# Side-chain changes in a minibinder against a Clostridium HTH LysR-type domain-containing protein

Target sequence: MTLQQLKYVIEVAERGSMSVAAKSLFIAQPSLSNAIKELEKEIKINIFIRSNKGIRISSEGREFLGYAKQVIKQVLKIWYKPRI

Starting binder: SAKEALKALQEKLRRAIEKRKPYAETDEEKEKVKEYLKALKEIDDALDDPDVELDEEAVLQALLSMVALIVLLRAIERKKEEEEEEENN

Here is the predicted structure of the unmutated complex.
């Protein structure tokens, strides 16, 4: 998986909306949706549940994001990353 | 040190995968377990070699892929437990 794919997933999770996240990221919504689908296919986890009522995070998606954020935090502590 | 902290993190992920290895049932799941344990060994060997420089982004992306496998294997474990409960009802 790539860090850009994870950045996209985190933005959608924080916004609760694919379209709002796409605007915040300055990309087309179909590009965002496809990038997330490719990640989900690669890792065999459906992170998001899409319905006519909107988007939700699955149980596995919540667990994955929780651990992923902890790993990112620890690695950033080890290697400095520029922050703006 | 940075190498000691990274060595501890990758060891924690290695133990988590090894603990859940029996829940890998499909050929694809088994192949991922083998691939990721090999990658963890390569990272561990590189951390012990003072002449090897690690690519931070590549290491982070590998560790995140391993987190995804651990979550997948935990989900398979939970589904197996649910199926056993249904059989007993």

The site is largely helical and hydrophobic, including target Leu3, Phe64, Tyr67, Val71, Val75 and Trp79, with charged residues alongside. The 89-residue binder meets it mainly through helix 3. All structures and outcomes here are computed rather than measured, so real binding may differ.

Each candidate changes the parent, the best design so far. Residues belong to the binder unless marked as the target's.

## Candidate 1

With Glu56→Val, Leu60→Glu, Leu64→Val and Val71→Leu, would binding suffer?

Result: Yes, predicted binding suffers greatly, and no reliable placement emerges. In the parent, Leu60 and Leu64 cover hydrophobic target residues including Leu3, Leu6 and Val71. Charging one and shortening the other plausibly undermines this core.

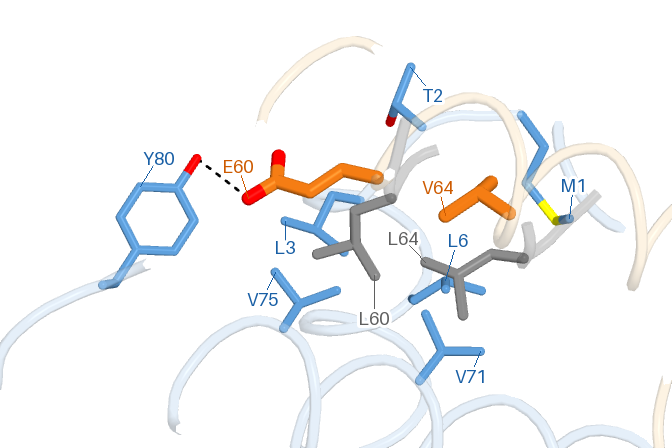
Leu64→Val and Leu60→Glu (old side chains gray, new orange) beside target Leu3, Leu6 and Val71 (blue). These views use one predicted model apiece and draw its polar contacts as dashes; the description keeps to bonds found in a majority of the models.

## Candidate 2

How do Ala2→Pro, Leu13→Phe, Glu56→Met and Val67→Ala affect the bound state?

Result: The modelled complex is stabilised, and this becomes the parent. Phe13 reaches target Tyr67 and Val71, where leucine had no lasting contact. Met56 keeps target Trp79 and adds Val75 and Ile78. Position 2 moves from target Ile78 to Lys77, while Ala67 retains valine's aromatic partners. Broader hydrophobic coverage may explain the shared gain.

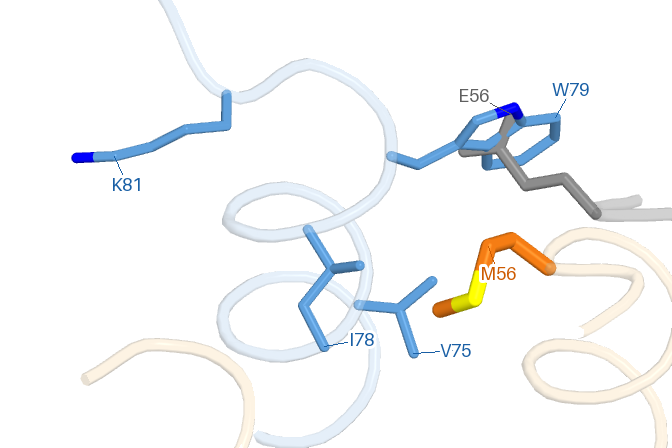
Glu56→Met beside target Val75, Ile78 and Trp79.

## Candidate 3

How would a binder carrying Met56→Tyr, Leu60→Val, Gln61→Glu and Ile70→Phe fare?

Result: Likely far worse than the parent. Tyr56 loses target Val75 and Ile78, and the shorter Val60 trades target Ile72 for Val71. Glu61 gains target Thr2, but hydrophobic packing appears poorer overall.

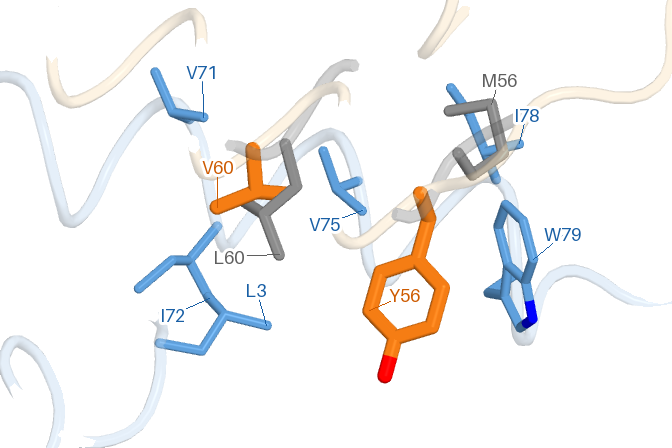
Leu60→Val and Met56→Tyr beside target Ile72, Val75 and Trp79.

## Candidate 4

Would Arg20→Asp, Glu42→Ala, Asp51→Asn and Ser65→Ala weaken binding?

Result: No, predicted binding holds steady, and the parent stays. The first three positions have no persistent target partner, and residue 65 only grazes target Met1 either way, which probably explains the tolerance.

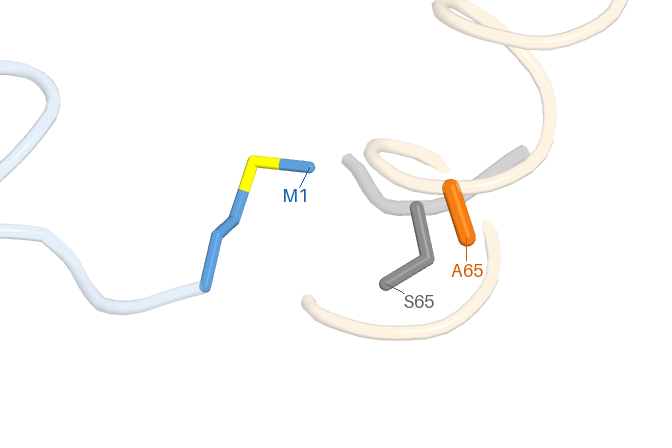
Ser65→Ala beside target Met1.

## Candidate 5

What do Pro2→Ser, Phe13→Val, Gln61→Ile and Ala75→Lys do to the complex?

Result: It is predicted to be destabilised. Val13 loses the ring's contacts with target Tyr67 and Val71, perhaps outweighing Ile61's new packing against target Met1 and Leu3. Ser2 exchanges target Lys77 for Ile78.

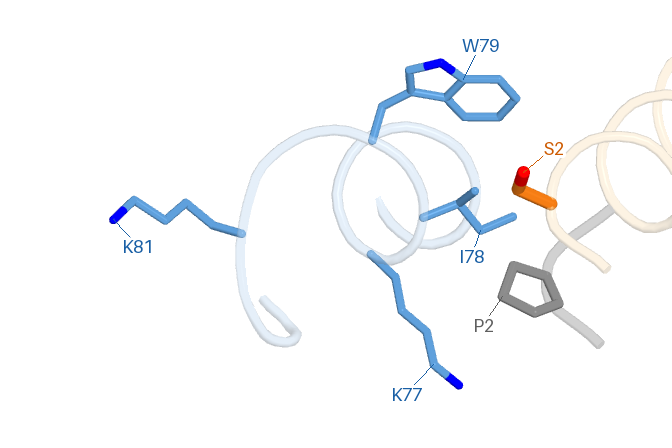
Pro2→Ser beside target Lys77 and Ile78.

## Candidate 6

How would Leu6→Ile, Met56→Gln, Leu72→Ala and Ala75→Gln compare with the parent?

Result: Predicted binding is much worse. Polar Gln56 gives up target Ile78, and small Ala72 no longer reaches target Lys44. Ile6 adds target Gln74 and Val75, apparently without compensating.

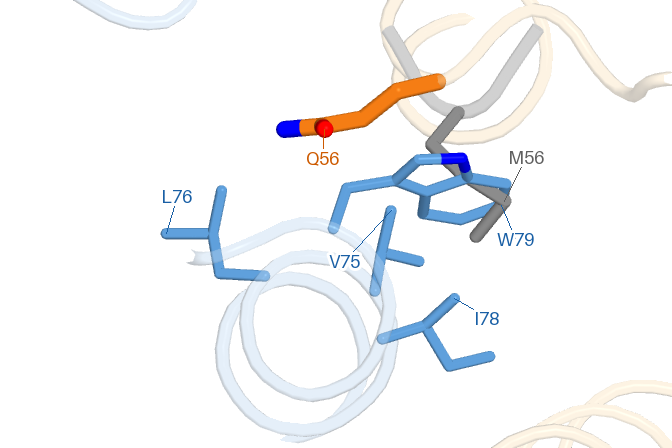
Met56→Gln beside target Val75, Ile78 and Trp79.

## Candidate 7

If Leu6→Arg, Val59→Ile, Leu63→His and Ala67→Asp were made, would binding suffer?

Result: Yes, severely in the prediction, which finds no dependable pose. In the parent, Leu6 meets target Ile78, Leu63 target Val71, and Ala67 target Phe64 and Tyr67. Burying polar or charged groups there probably sacrifices hydration for little return.

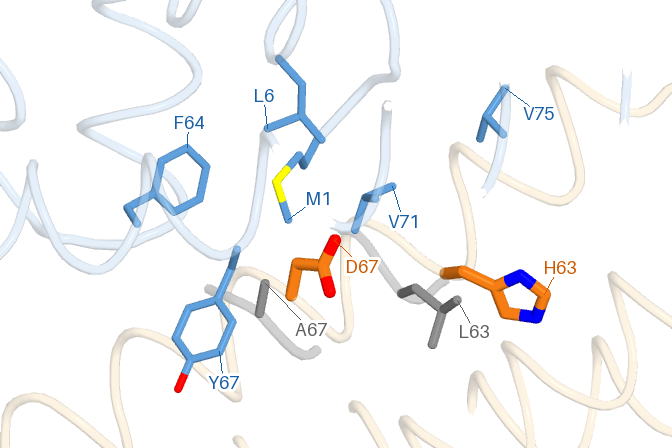
Ala67→Asp and Leu63→His beside target Phe64, Tyr67 and Val71.

## Candidate 8

What is the impact of Glu57→Tyr and Leu63→Met on the bound state?

Result: Its computed stability is essentially unaltered, so neither is kept. Met63 preserves leucine's contact with target Val71, as suits a similar hydrophobic side chain. Position 57 swaps target Trp79 for Leu3.

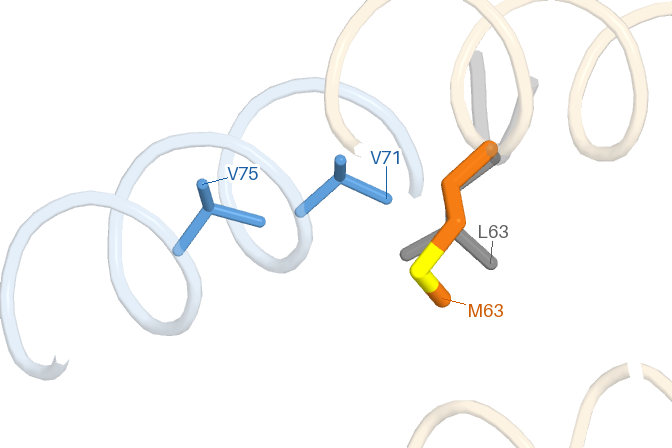
Leu63→Met beside target Val71 and Val75.

## Candidate 9

Were the binder to carry Leu6→Phe, Leu60→Ile, Ala67→Leu and Ile70→Leu, how would it fare?

Result: Likely much worse than the parent. Leu67 reaches further, to target Met1 and Leu6, but the binder shifts. Phe6 loses target Ile78, and Ile60 trades target Ile72 and Val75 for Trp79. Shape seems to matter even among hydrophobic residues.

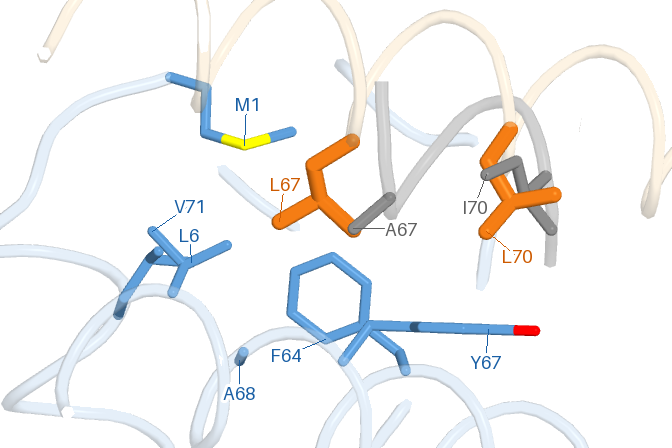
Ala67→Leu and Ile70→Leu beside target Met1, Leu6, Phe64 and Tyr67.

## Candidate 10

Would Leu9→Lys and Ala67→Ser hurt binding?

Result: Yes, binding is expected to weaken. Leu9 rests against target Gln70, Val71 and Gln74, whereas lysine only brushes the glutamines. Ser67 keeps alanine's partners but brings a hydroxyl to an aromatic surface. Either change could be responsible.

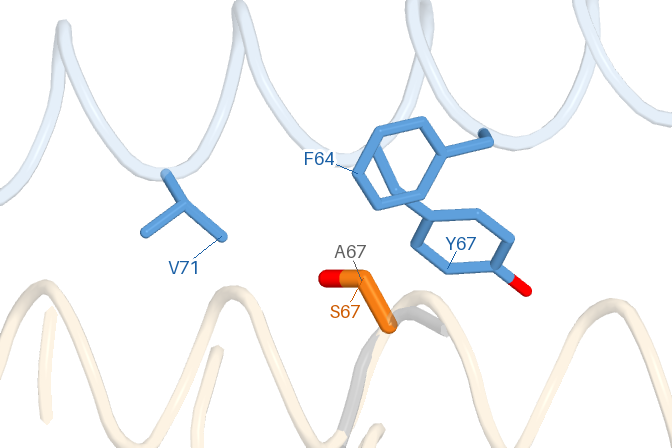
Ala67→Ser beside target Phe64 and Tyr67.

## Candidate 11

How does the complex respond to Pro2→Leu, Lys12→Thr, Phe13→Met and Glu28→Asp?

Result: It is strongly destabilised in the model. Met13 loses target Tyr67 and only skims target Val71, while Leu2 moves from target Lys77 to Val75. Leu6 and Leu9 also shed contacts, suggesting that helix 1 sits less well. Asp28 preserves the salt bridge to target Lys44.

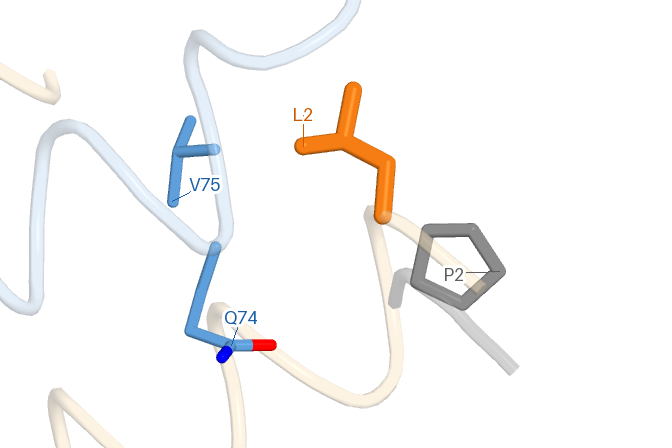
Pro2→Leu beside target Gln74 and Val75, with the old binder laid onto the new pose.

## Candidate 12

How would a binder with Leu6→Met, Met56→Asp, Gln61→Glu and Leu63→Phe perform?

Result: Likely worse than the parent. Asp56 hydrogen-bonds to target Trp79, and Glu61 to the backbone of target Leu3. These bonds may not repay the loss of Met56's packing against target Val75 and Ile78.

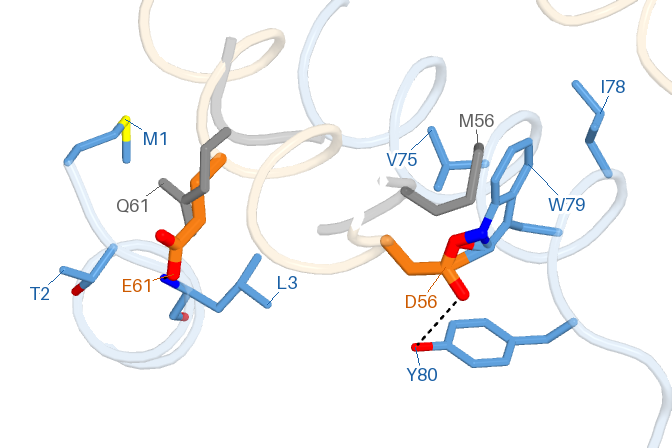
Met56→Asp and Gln61→Glu beside target Leu3, Val75, Ile78 and Trp79.

## Candidate 13

Would binding suffer from Ile70→Glu and Val71→Glu?

Result: Yes, predicted binding falls sharply, leaving the placement uncertain. The parent's Ile70 leans on target Tyr67, and its Val71 nestles among target Ile45, Glu60, Glu63, Phe64 and Tyr67. New carboxylates there probably face both burial and repulsion.

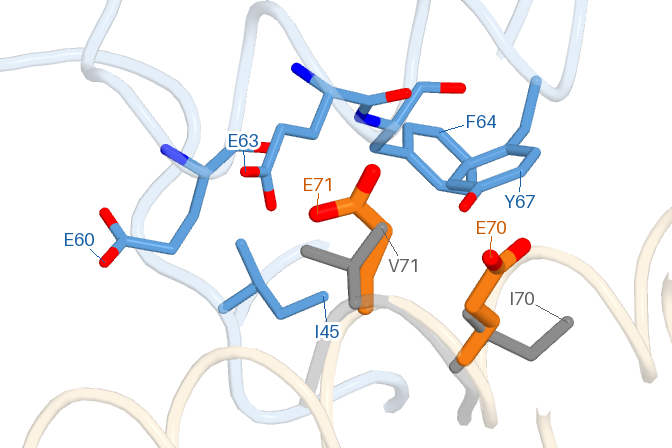
Val71→Glu and Ile70→Glu, laid onto the parent's pose, beside target Glu60, Glu63, Phe64 and Tyr67.

## Candidate 14

What effect do Glu28→Met and Ala67→Arg have on the bound state?

Result: The computed complex is greatly destabilised, with no trustworthy arrangement. Methionine cannot keep Glu28's salt bridge to target Lys44, and arginine is probably too large and polar for alanine's place against target Phe64 and Tyr67.

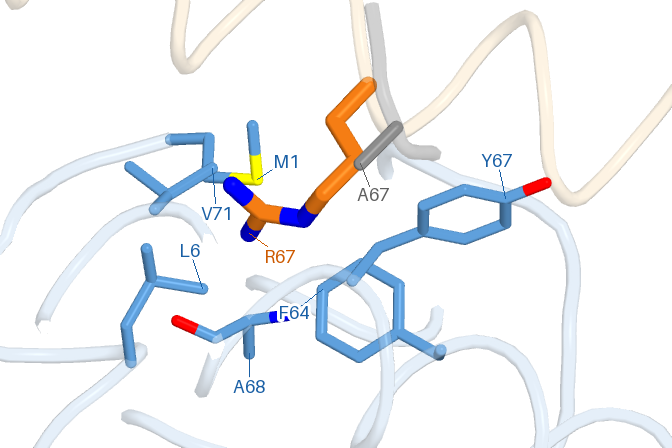
Ala67→Arg beside target Phe64 and Tyr67.

## Candidate 15

How would the binder fare with Ala5→Asp and Gln61→Leu?

Result: Likely better than the parent, which it replaces. Ala5 hardly reaches target Gln74, whereas Asp5 forms a salt bridge with target Lys77. Leu61 settles against target Thr2 and Leu3, where the parent's glutamine has no stable contact. Charge pairing and added packing may both contribute.

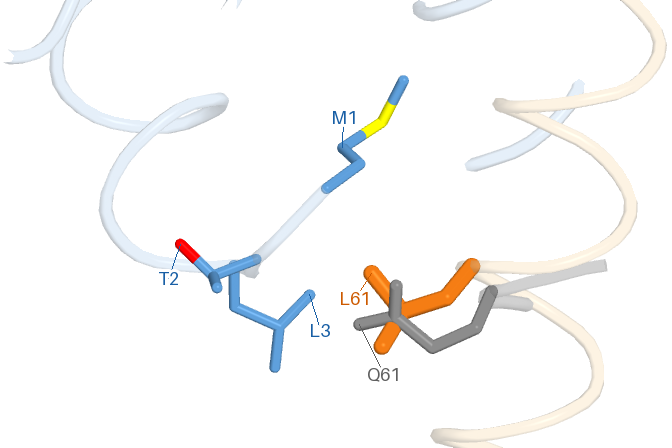
Gln61→Leu beside target Met1, Thr2 and Leu3.

## Candidate 16

Would Lys12→Glu, Glu29→Asp, Ala58→Glu and Met66→Ala impair binding?

Result: No, predicted binding improves, and the changes are kept. Asp29 gains a salt bridge to target Lys44, a possible contributor. Glu12 only brushes target Gln70, and positions 58 and 66 remain without steady partners, so contacts leave their roles unexplained. Elsewhere, Leu54 and Val59 now meet target Trp79.

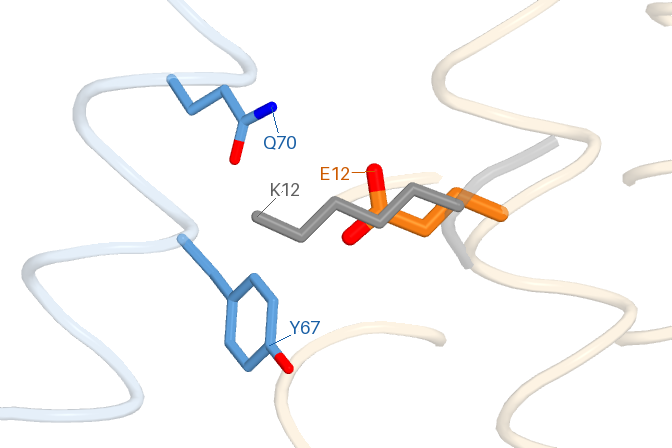
Lys12→Glu beside target Tyr67 and Gln70.

## Which design comes out best?

Candidate 16, which also inherits the changes of candidates 2 and 15, is predicted to bind far better than the start, with a confidently modelled interface.

Final binder: SPKEDLKALQEEFRRAIEKRKPYAETDEDKEKVKEYLKALKEIDDALDDPDVELDMEEVLLALLSAAALIVLLRAIERKKEEEEEEENN

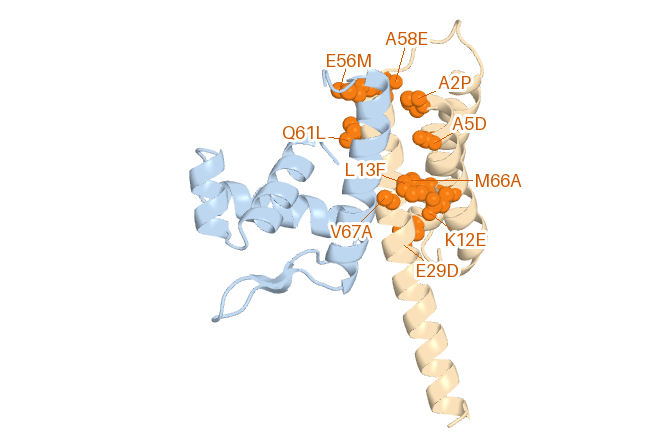
The final complex, with the target pale blue, the binder pale orange and side chains that differ from the start as orange spheres.

## What does this target want from a binder?

The predictions favor a closely fitted hydrophobic face on helix 3: Leu60, Leu61, Leu64 and Val71, with leucine or methionine at 63. Flexible Met56 suits target Val75 and Trp79, and small, nonpolar Ala67 suits target Tyr67. Helix 1 extends this face through Leu6, Leu9 and aromatic Phe13.

Around the edge, they favor complementary charges: Asp5 for target Lys77, Glu28 and Asp29 for target Lys44, and Arg74 and Arg78 for target Glu63.

They disfavor charges in the core, bulk or polarity at 67, and losing the ring at 13. Because every candidate combines changes, these preferences for individual positions remain inferences.